# Minibinder variants against a DUF86 domain-containing protein

Target sequence: MNKKPRYPLFFLYHIKESIEAIAIHIQQGKQVFLTNRTVQMAVLRELEIIGEAANKLPDEFKNQYPSVPWRDITDLRNILAHHYWAIDLETVWNIIHNRDKLPDLKAQVKTCIQNLENRIDKD

Starting binder sequence: PSELQRFGQRLTAEGKSTRDIILAVLKEFPDKREILKSAFRRAHKEVGSDDIDEIAEVMLEEDKVYSIFKKVGLTARGFHLLVEIVKALVQ

Co-folded model of the target and the binder:
């Protein structure tokens, strides 16, 4: 059996799906996020999932996308290690809402997926 | 679109749950079922544990498994569930 290039589509789809889930959780806006504990905990859990999935990506794959801040992303898996009263919800909102943070990651992950899927189709 | 893709699209339009779609695919497409069972056995051996996420990642590296994943229209969470169900069929 010839060895195929590894492409971590499962974990990339997980990252994309978790970012999409965050968008749904916060669709009622910043004030709801800042005051609704259930929404806050759902968002924080999705950020942890994103970090764990990014940690599972092979280093060889990550090196092909050096503009992605992989270390910062994998560190998201530690966000729930803080007590909830120590979590800076304004900073979390900036991560999930500011276009050069989590939304930019979604776009980069979509590109990663498209590139990998295009290679499969050529074969 | 393929027969599998049309089948998945129809069940999704009917509002079937992800679990029901997976079970229906495994029932109605025995060739796909056997592809998935064989891929599970290979991935399980390679991973060396029951870690479903790692097994799913390895399974999805196989072109035939990837094709099933895309044609049925599964999310990653749906594929995780598919791997759980296939594990139960194999073990």
């Amino acid at each position: 059996m010839n060895k195929k290039p590894r492409y971590p589509l499962f974990f990339l789809y997980h990252i994309k799906e978790s970012i999409e889930a965050i968008a749904i959780h916060i669709q009622q806006g910043k004030q709801v996020f800042l005051t609704n504990r259930t929404v806050q905990m759902a968002v924080l859990r999705e950020l942890e999932i994103i970090g764990e999935a990014a940690n599972k990506l092979p280093d060889e794959f990550k090196n092909q996308y050096p503009s992605v801040p992989w270390r910062d992303i994998t560190d998201l898996r530690n966000i729930l290690a803080h007590h909830y009263w120590a979590i800076d919800l304004e900073t979390v909102w900036n991560i999930i809402h500011n276009r050069d943070k989590l939304p930019d990651l979604k776009a980069q992950v979509k590109t990663c997926i498209q590139n990998l899927e295009n290679r499969i189709d050529k074969d | 679109p393929s027969e599998l893709q049309r089948f998945g699209q129809r069940l999704t339009a009917e509002g079937k749950s992800t679990r029901d779609i997976i079970l229906a695919v495994l029932k109605e497409f025995p060739d796909k079922r056997e592809i998935l069972k064989s891929a599970f056995r290979r991935a399980h051996k390679e991973v060396g544990s029951d870690d479903i996420d790692e097994i799913a990642e390895v399974m999805l590296e196989e072109d035939k498994v990837y094709s099933i994943f895309k044609k049925v229209g599964l999310t990653a969470r749906g594929f995780h569930l598919l791997v759980e169900i296939v594990k139960a069929l194999v073990q």

All structures and binding effects here were computed, and none was tested experimentally.

## Contacts along the target's Phe10–Ser18 stretch

The first mutant, F69I, replaced a phenylalanine in binder helix 5 that rested against target Tyr13. The binder ended up with worse predicted binding than the starting design, which remained the baseline. No reliable bound structure emerged, but the shorter, branched isoleucine probably could not replace the contact between two aromatic rings.

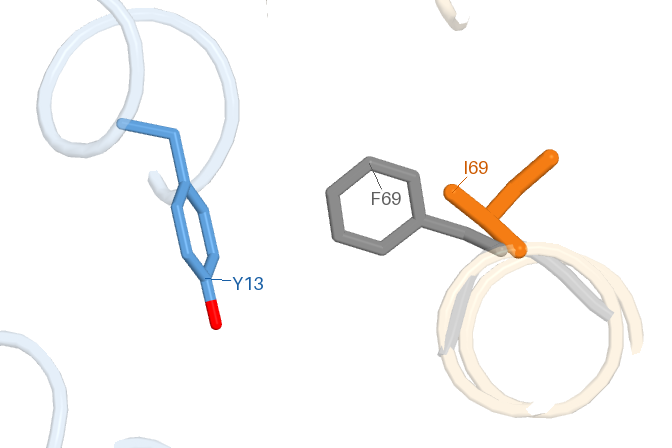
F69I overlaid on the baseline pose near target Tyr13, with the old side chain in gray, the new one in orange and the target residue in blue. Here and below, any dashes link polar atoms that lie close in one sampled model; a bond that most other predictions lack is treated as absent in the text.

D53V changed an aspartate in binder helix 4 that lay against target Phe10 and Phe11. In models of the complex, the mutant bound about as favorably as the baseline, and it was not kept. Valine made no consistent target contact, and nearby binder residues both gained and lost interactions, which suggested that the aspartate was dispensable.

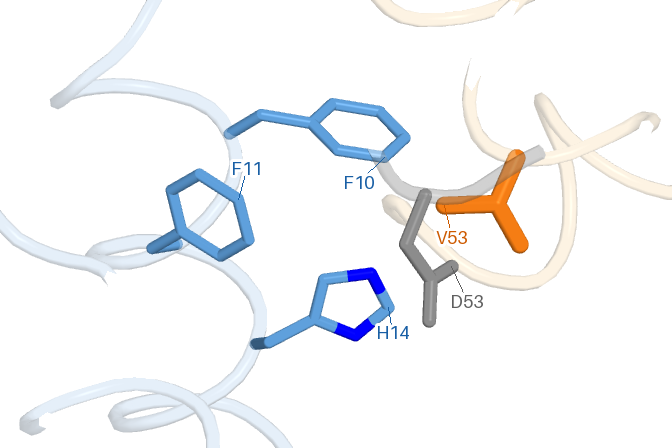
D53V with target Phe10, Phe11 and His14.

D53L put a larger hydrophobic residue in place of the same aspartate. Predicted binding stayed about level, and the baseline stood. Leucine touched target Phe10, Glu52 and Lys56, and binder Asp51 gained a salt bridge to that lysine, but these contacts brought no evident benefit.

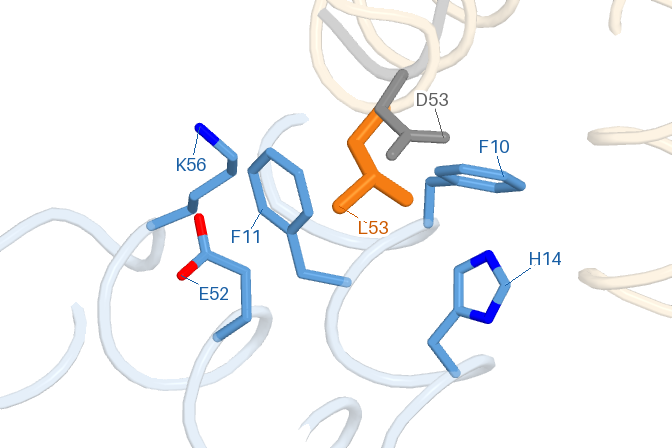
D53L with target Phe10, Phe11, Glu52 and Lys56.

D53E kept the negative charge beside the two target phenylalanines and lengthened the side chain by one carbon. This mutant was computed to be neither clearly stronger nor weaker than the baseline and was set aside. Glutamate only grazed target Lys56, again implying that little depended on packing at this position.

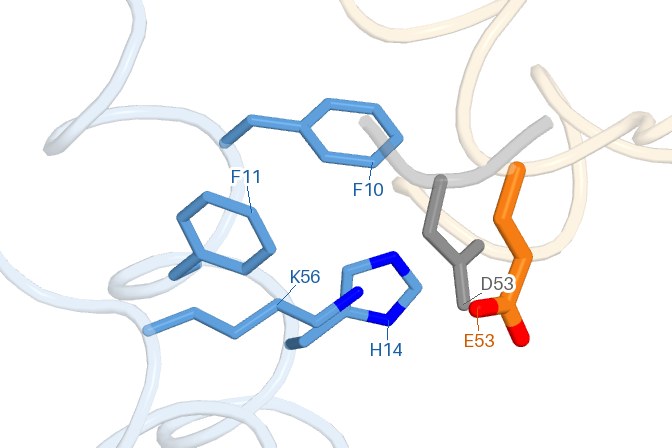
D53E with target Phe10, Phe11 and Lys56.

R77P replaced an arginine in binder helix 6 that formed salt bridges with target Glu17 and Glu46 and a hydrogen bond with target Ser18. Its predicted binding was weaker than the baseline's, so arginine stayed. The complex could not be modeled with confidence. Proline cannot make those side-chain interactions, and it may also have disturbed the helix.

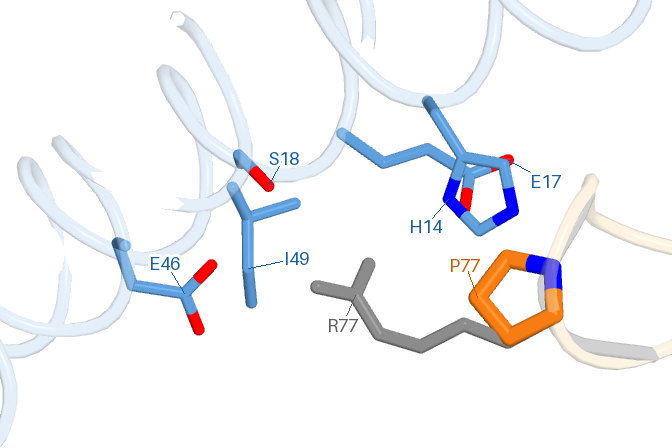
R77P overlaid on the baseline pose near target Glu17, Ser18 and Glu46.

## The rim and center of the interface

D63P changed an aspartate in binder helix 5 that leaned on target Lys4 and formed a salt bridge with it. The binder came out with better predicted binding, and this mutant became the baseline. Proline sat against target Ile120, and binder Glu61 gained a hydrogen bond to the backbone of target Tyr7, although binder Arg77 lost its links to target Glu17 and Ser18. Proline's rigid ring may have steadied the backbone near the beginning of helix 5.

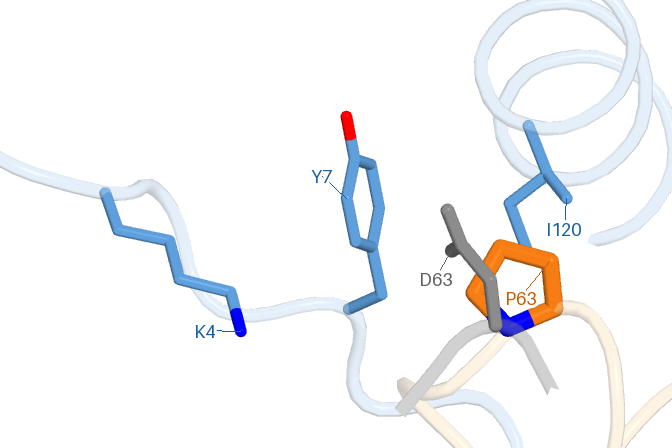
D63P with target Lys4, Tyr7 and Ile120.

A76Q enlarged an alanine in binder helix 6 that nestled among target Phe10, Tyr13 and His14, with its backbone hydrogen-bonded to target Glu17. In the modeling, the mutant bound far less favorably than the baseline and was dropped. It gave no dependable pose, but a space suited to a methyl group probably had no room for glutamine.

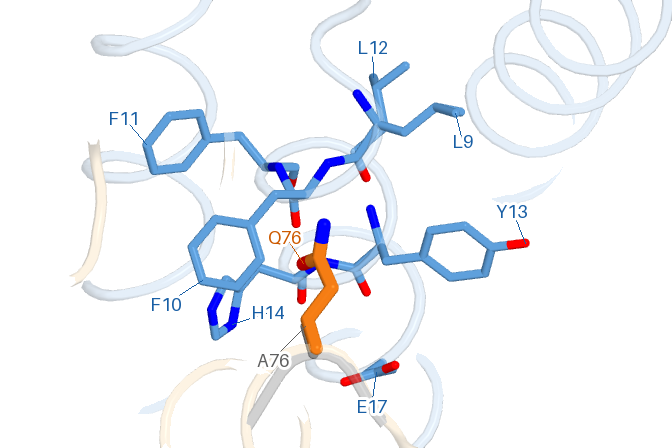
A76Q overlaid on the baseline pose near target Phe10, Tyr13, His14 and Glu17.

E54L removed a glutamate in binder helix 4 that formed a salt bridge with target Lys56. Predicted binding held roughly steady, and the mutation was not carried forward. Leucine contacted target Phe11, while binder Asp53 took over the pairing with the lysine, possibly making up for the loss.

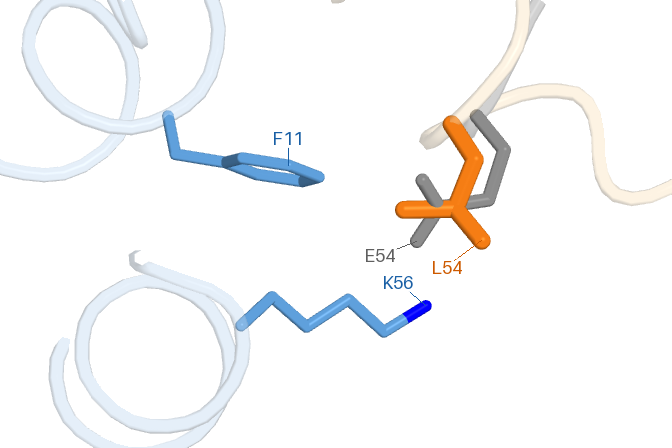
E54L with target Phe11 and Lys56.

P63M exchanged the baseline's new proline, which touched target Ile120, for a flexible methionine. The mutant was predicted to be the weaker binder, so proline stayed. Methionine also reached target Ile120, suggesting that proline's advantage lay in its effect on the backbone more than in that hydrophobic contact.

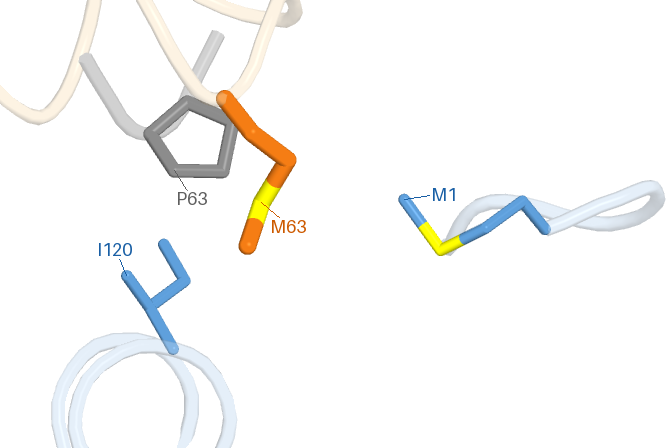
P63M with target Met1 and Ile120.

D53F placed an aromatic ring where the binder's aspartate met target Phe10 and Phe11. Computed binding was weaker than that of the baseline, which was retained. The ring touched target Phe10, Phe11, His14, Glu52, Ala53 and Lys56, yet binder Pro63 lost contact with target Ile120, and binder Tyr66 lost a hydrogen bond to target Tyr13. Since smaller replacements had been tolerated, the extra bulk may have shifted the binder at the expense of its fit elsewhere.

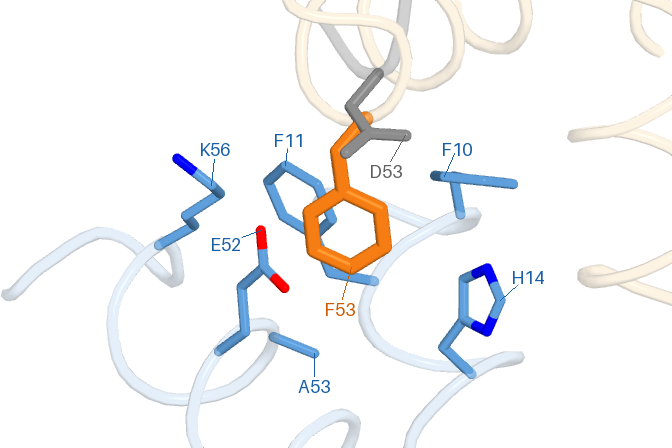
D53F with target Phe10, Phe11, His14, Glu52, Ala53 and Lys56.

E54R reversed the charge of the binder glutamate paired with target Lys56. The binder ended up with poorer predicted binding, and the mutation was discarded. Arginine lay along that lysine and hydrogen-bonded to its backbone, while binder Pro63 and Tyr66 lost the same contacts as in D53F. Because neutral leucine had been tolerated, repulsion between positive charges was a likelier cause than the missing salt bridge alone.

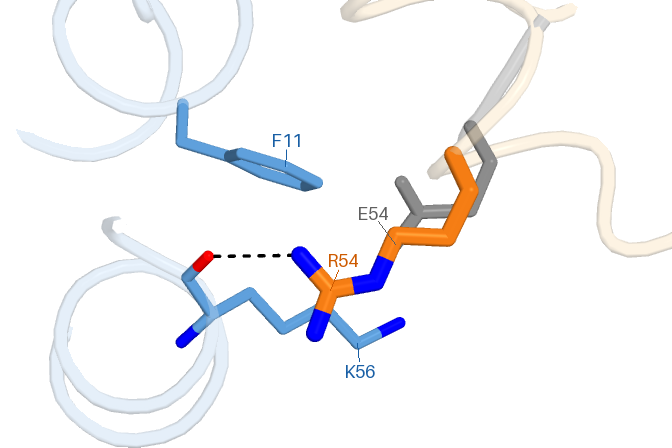
E54R with target Phe11 and Lys56.

E46V replaced a glutamate in binder helix 3 that made a salt bridge to target Arg6. The modeled mutant bound about as well as the baseline and was not adopted. Valine found no lasting partner on the target, and binder Pro63 no longer touched target Ile120. Neither lost interaction appeared essential.

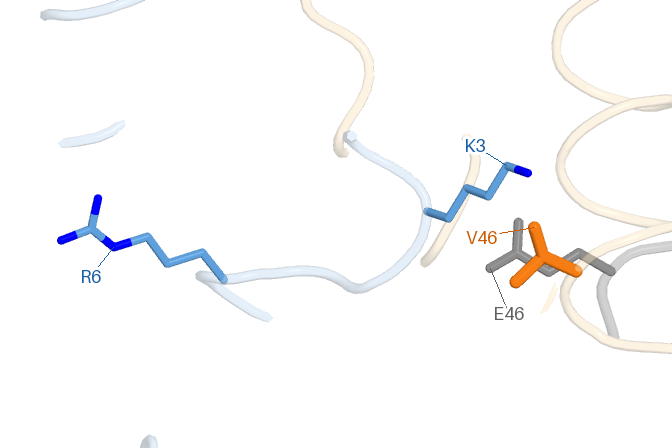
E46V with target Lys3 and Arg6.

A76Y introduced a large aromatic side chain where the binder's alanine sat among target Phe10, Tyr13 and His14. Predicted binding fell sharply, leaving the baseline unchanged. As with glutamine, no trustworthy pose was obtained. Two chemically different replacements faring so poorly pointed to size as the likely constraint.

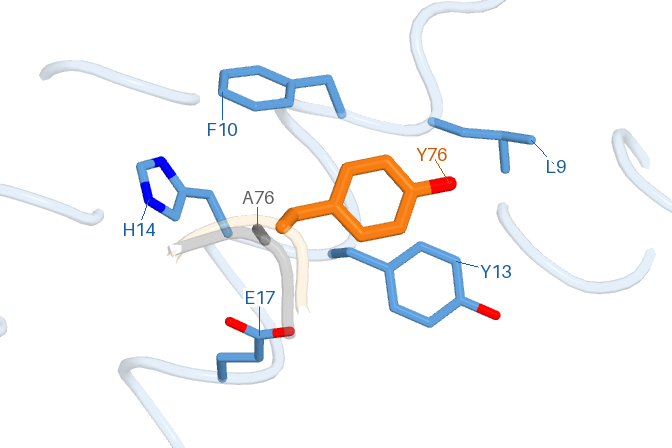
A76Y overlaid on the baseline pose near target Phe10, Tyr13 and His14.

## Binder helix 4 against target Tyr7–Phe11

E57Q neutralized a glutamate in binder helix 4 that pressed against target Pro8, Phe10 and Phe11 and hydrogen-bonded to the backbone of Phe10. Built from the D63P baseline, this mutant was predicted to be the stronger binder and became the new baseline. Glutamine kept the packing and hydrogen-bonded to the backbones of target Tyr7, Phe10 and Phe11, while binder Tyr66 gained packing against target Tyr13. An amide can both donate and accept hydrogen bonds, and it was probably less costly to bury than a charged carboxylate.

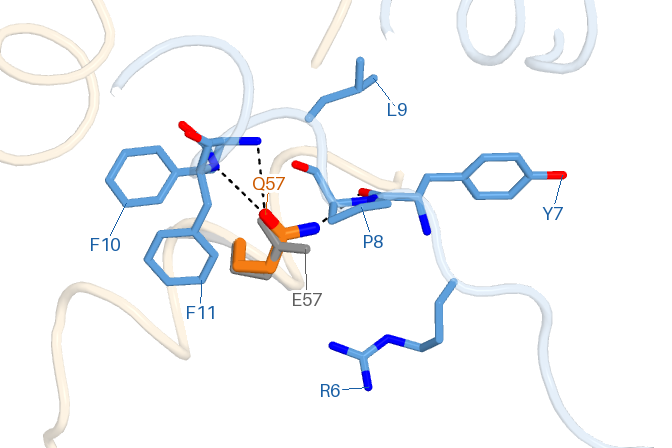
E57Q with target Tyr7, Pro8, Phe10 and Phe11.

Q57A trimmed that binder glutamine, with its hydrogen bonds to the target backbone, to a methyl group. Predicted binding was stronger than the baseline's, and alanine was carried forward alongside Pro63. It still touched target Phe10 and Phe11, and binder Glu46 and Val58 now engaged target Tyr7. Binder Glu61 lost its polar links to target Arg6 and Tyr7, as did binder Tyr66 to target Tyr13. Both replacements at position 57 were consistent with a preference for no charge, and the smaller one may also have let target Tyr7 settle against the binder.

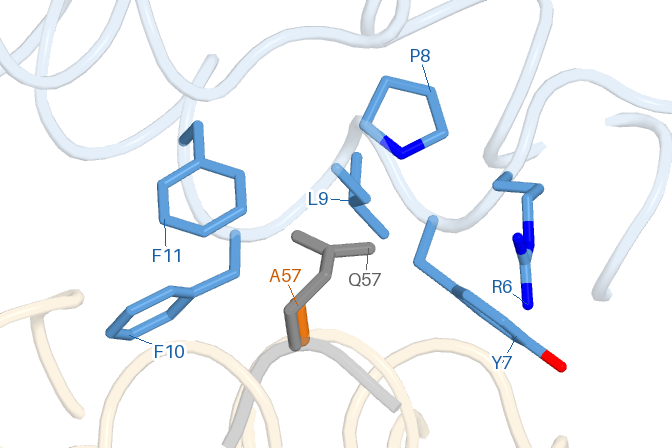
Q57A with target Tyr7, Pro8, Phe10 and Phe11.

L60F enlarged a leucine in binder helix 4 that contacted target Leu9 and Phe10. The binder was predicted to bind about as well as before, so leucine stayed. Phenylalanine kept both contacts and reached target Tyr13, as did binder Tyr66, while binder Asp53 lost touch with target Phe10. The site seemed to have room for a ring without rewarding it.

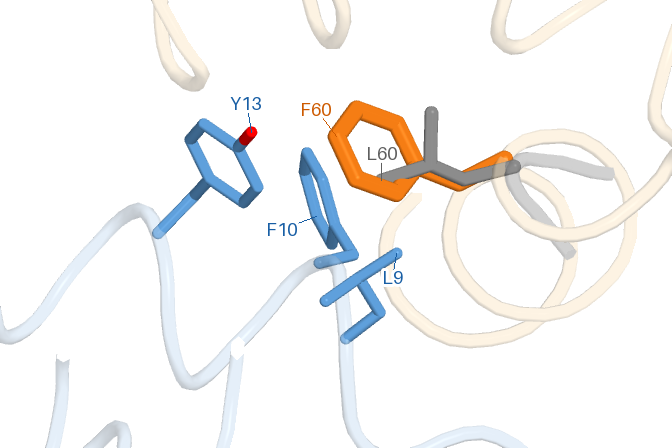
L60F with target Leu9, Phe10 and Tyr13.

## The interface as a whole

The best design carried D63P and E57A, the latter by way of glutamine, and its predicted binding was far better than that of the start.

Final binder sequence: PSELQRFGQRLTAEGKSTRDIILAVLKEFPDKREILKSAFRRAHKEVGSDDIDEIAAVMLEEPKVYSIFKKVGLTARGFHLLVEIVKALVQ

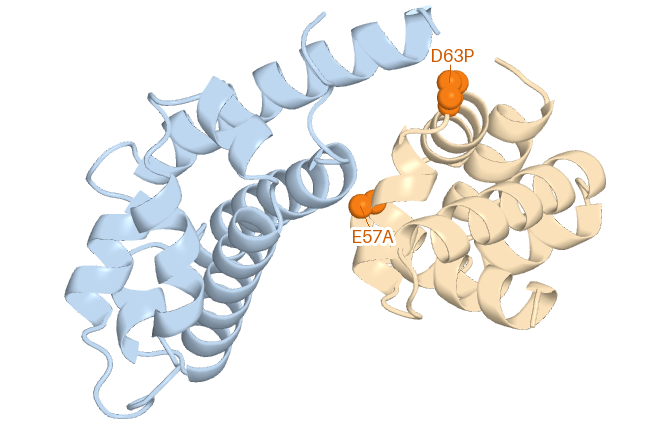
The final complex, with the target in pale blue, the binder in pale orange and the changed side chains, Ala57 and Pro63, as orange spheres.

The predictions favored a closely fitting nonpolar surface over target Leu9, Phe10, Phe11 and Tyr13, supplied by binder Ala56, Ala57, Leu60, Tyr66, Phe69, Ala76 and Phe79. Among the binder positions varied, they preferred small, uncharged side chains at 57 and 76, an aromatic ring at 69 and proline at 63. They also favored keeping Arg77, which in the final model reached target Ser18 and Glu46. Either leucine or phenylalanine suited binder position 60.

Binder positions 46, 53 and 54 tolerated some change, though nothing tried there improved predicted binding. The models argued against bulk at 76 above all, and also against proline at 77, phenylalanine at 53 and a positive charge at 54 beside target Lys56. Fit and charge appeared to be better guides than the sheer number of contacts.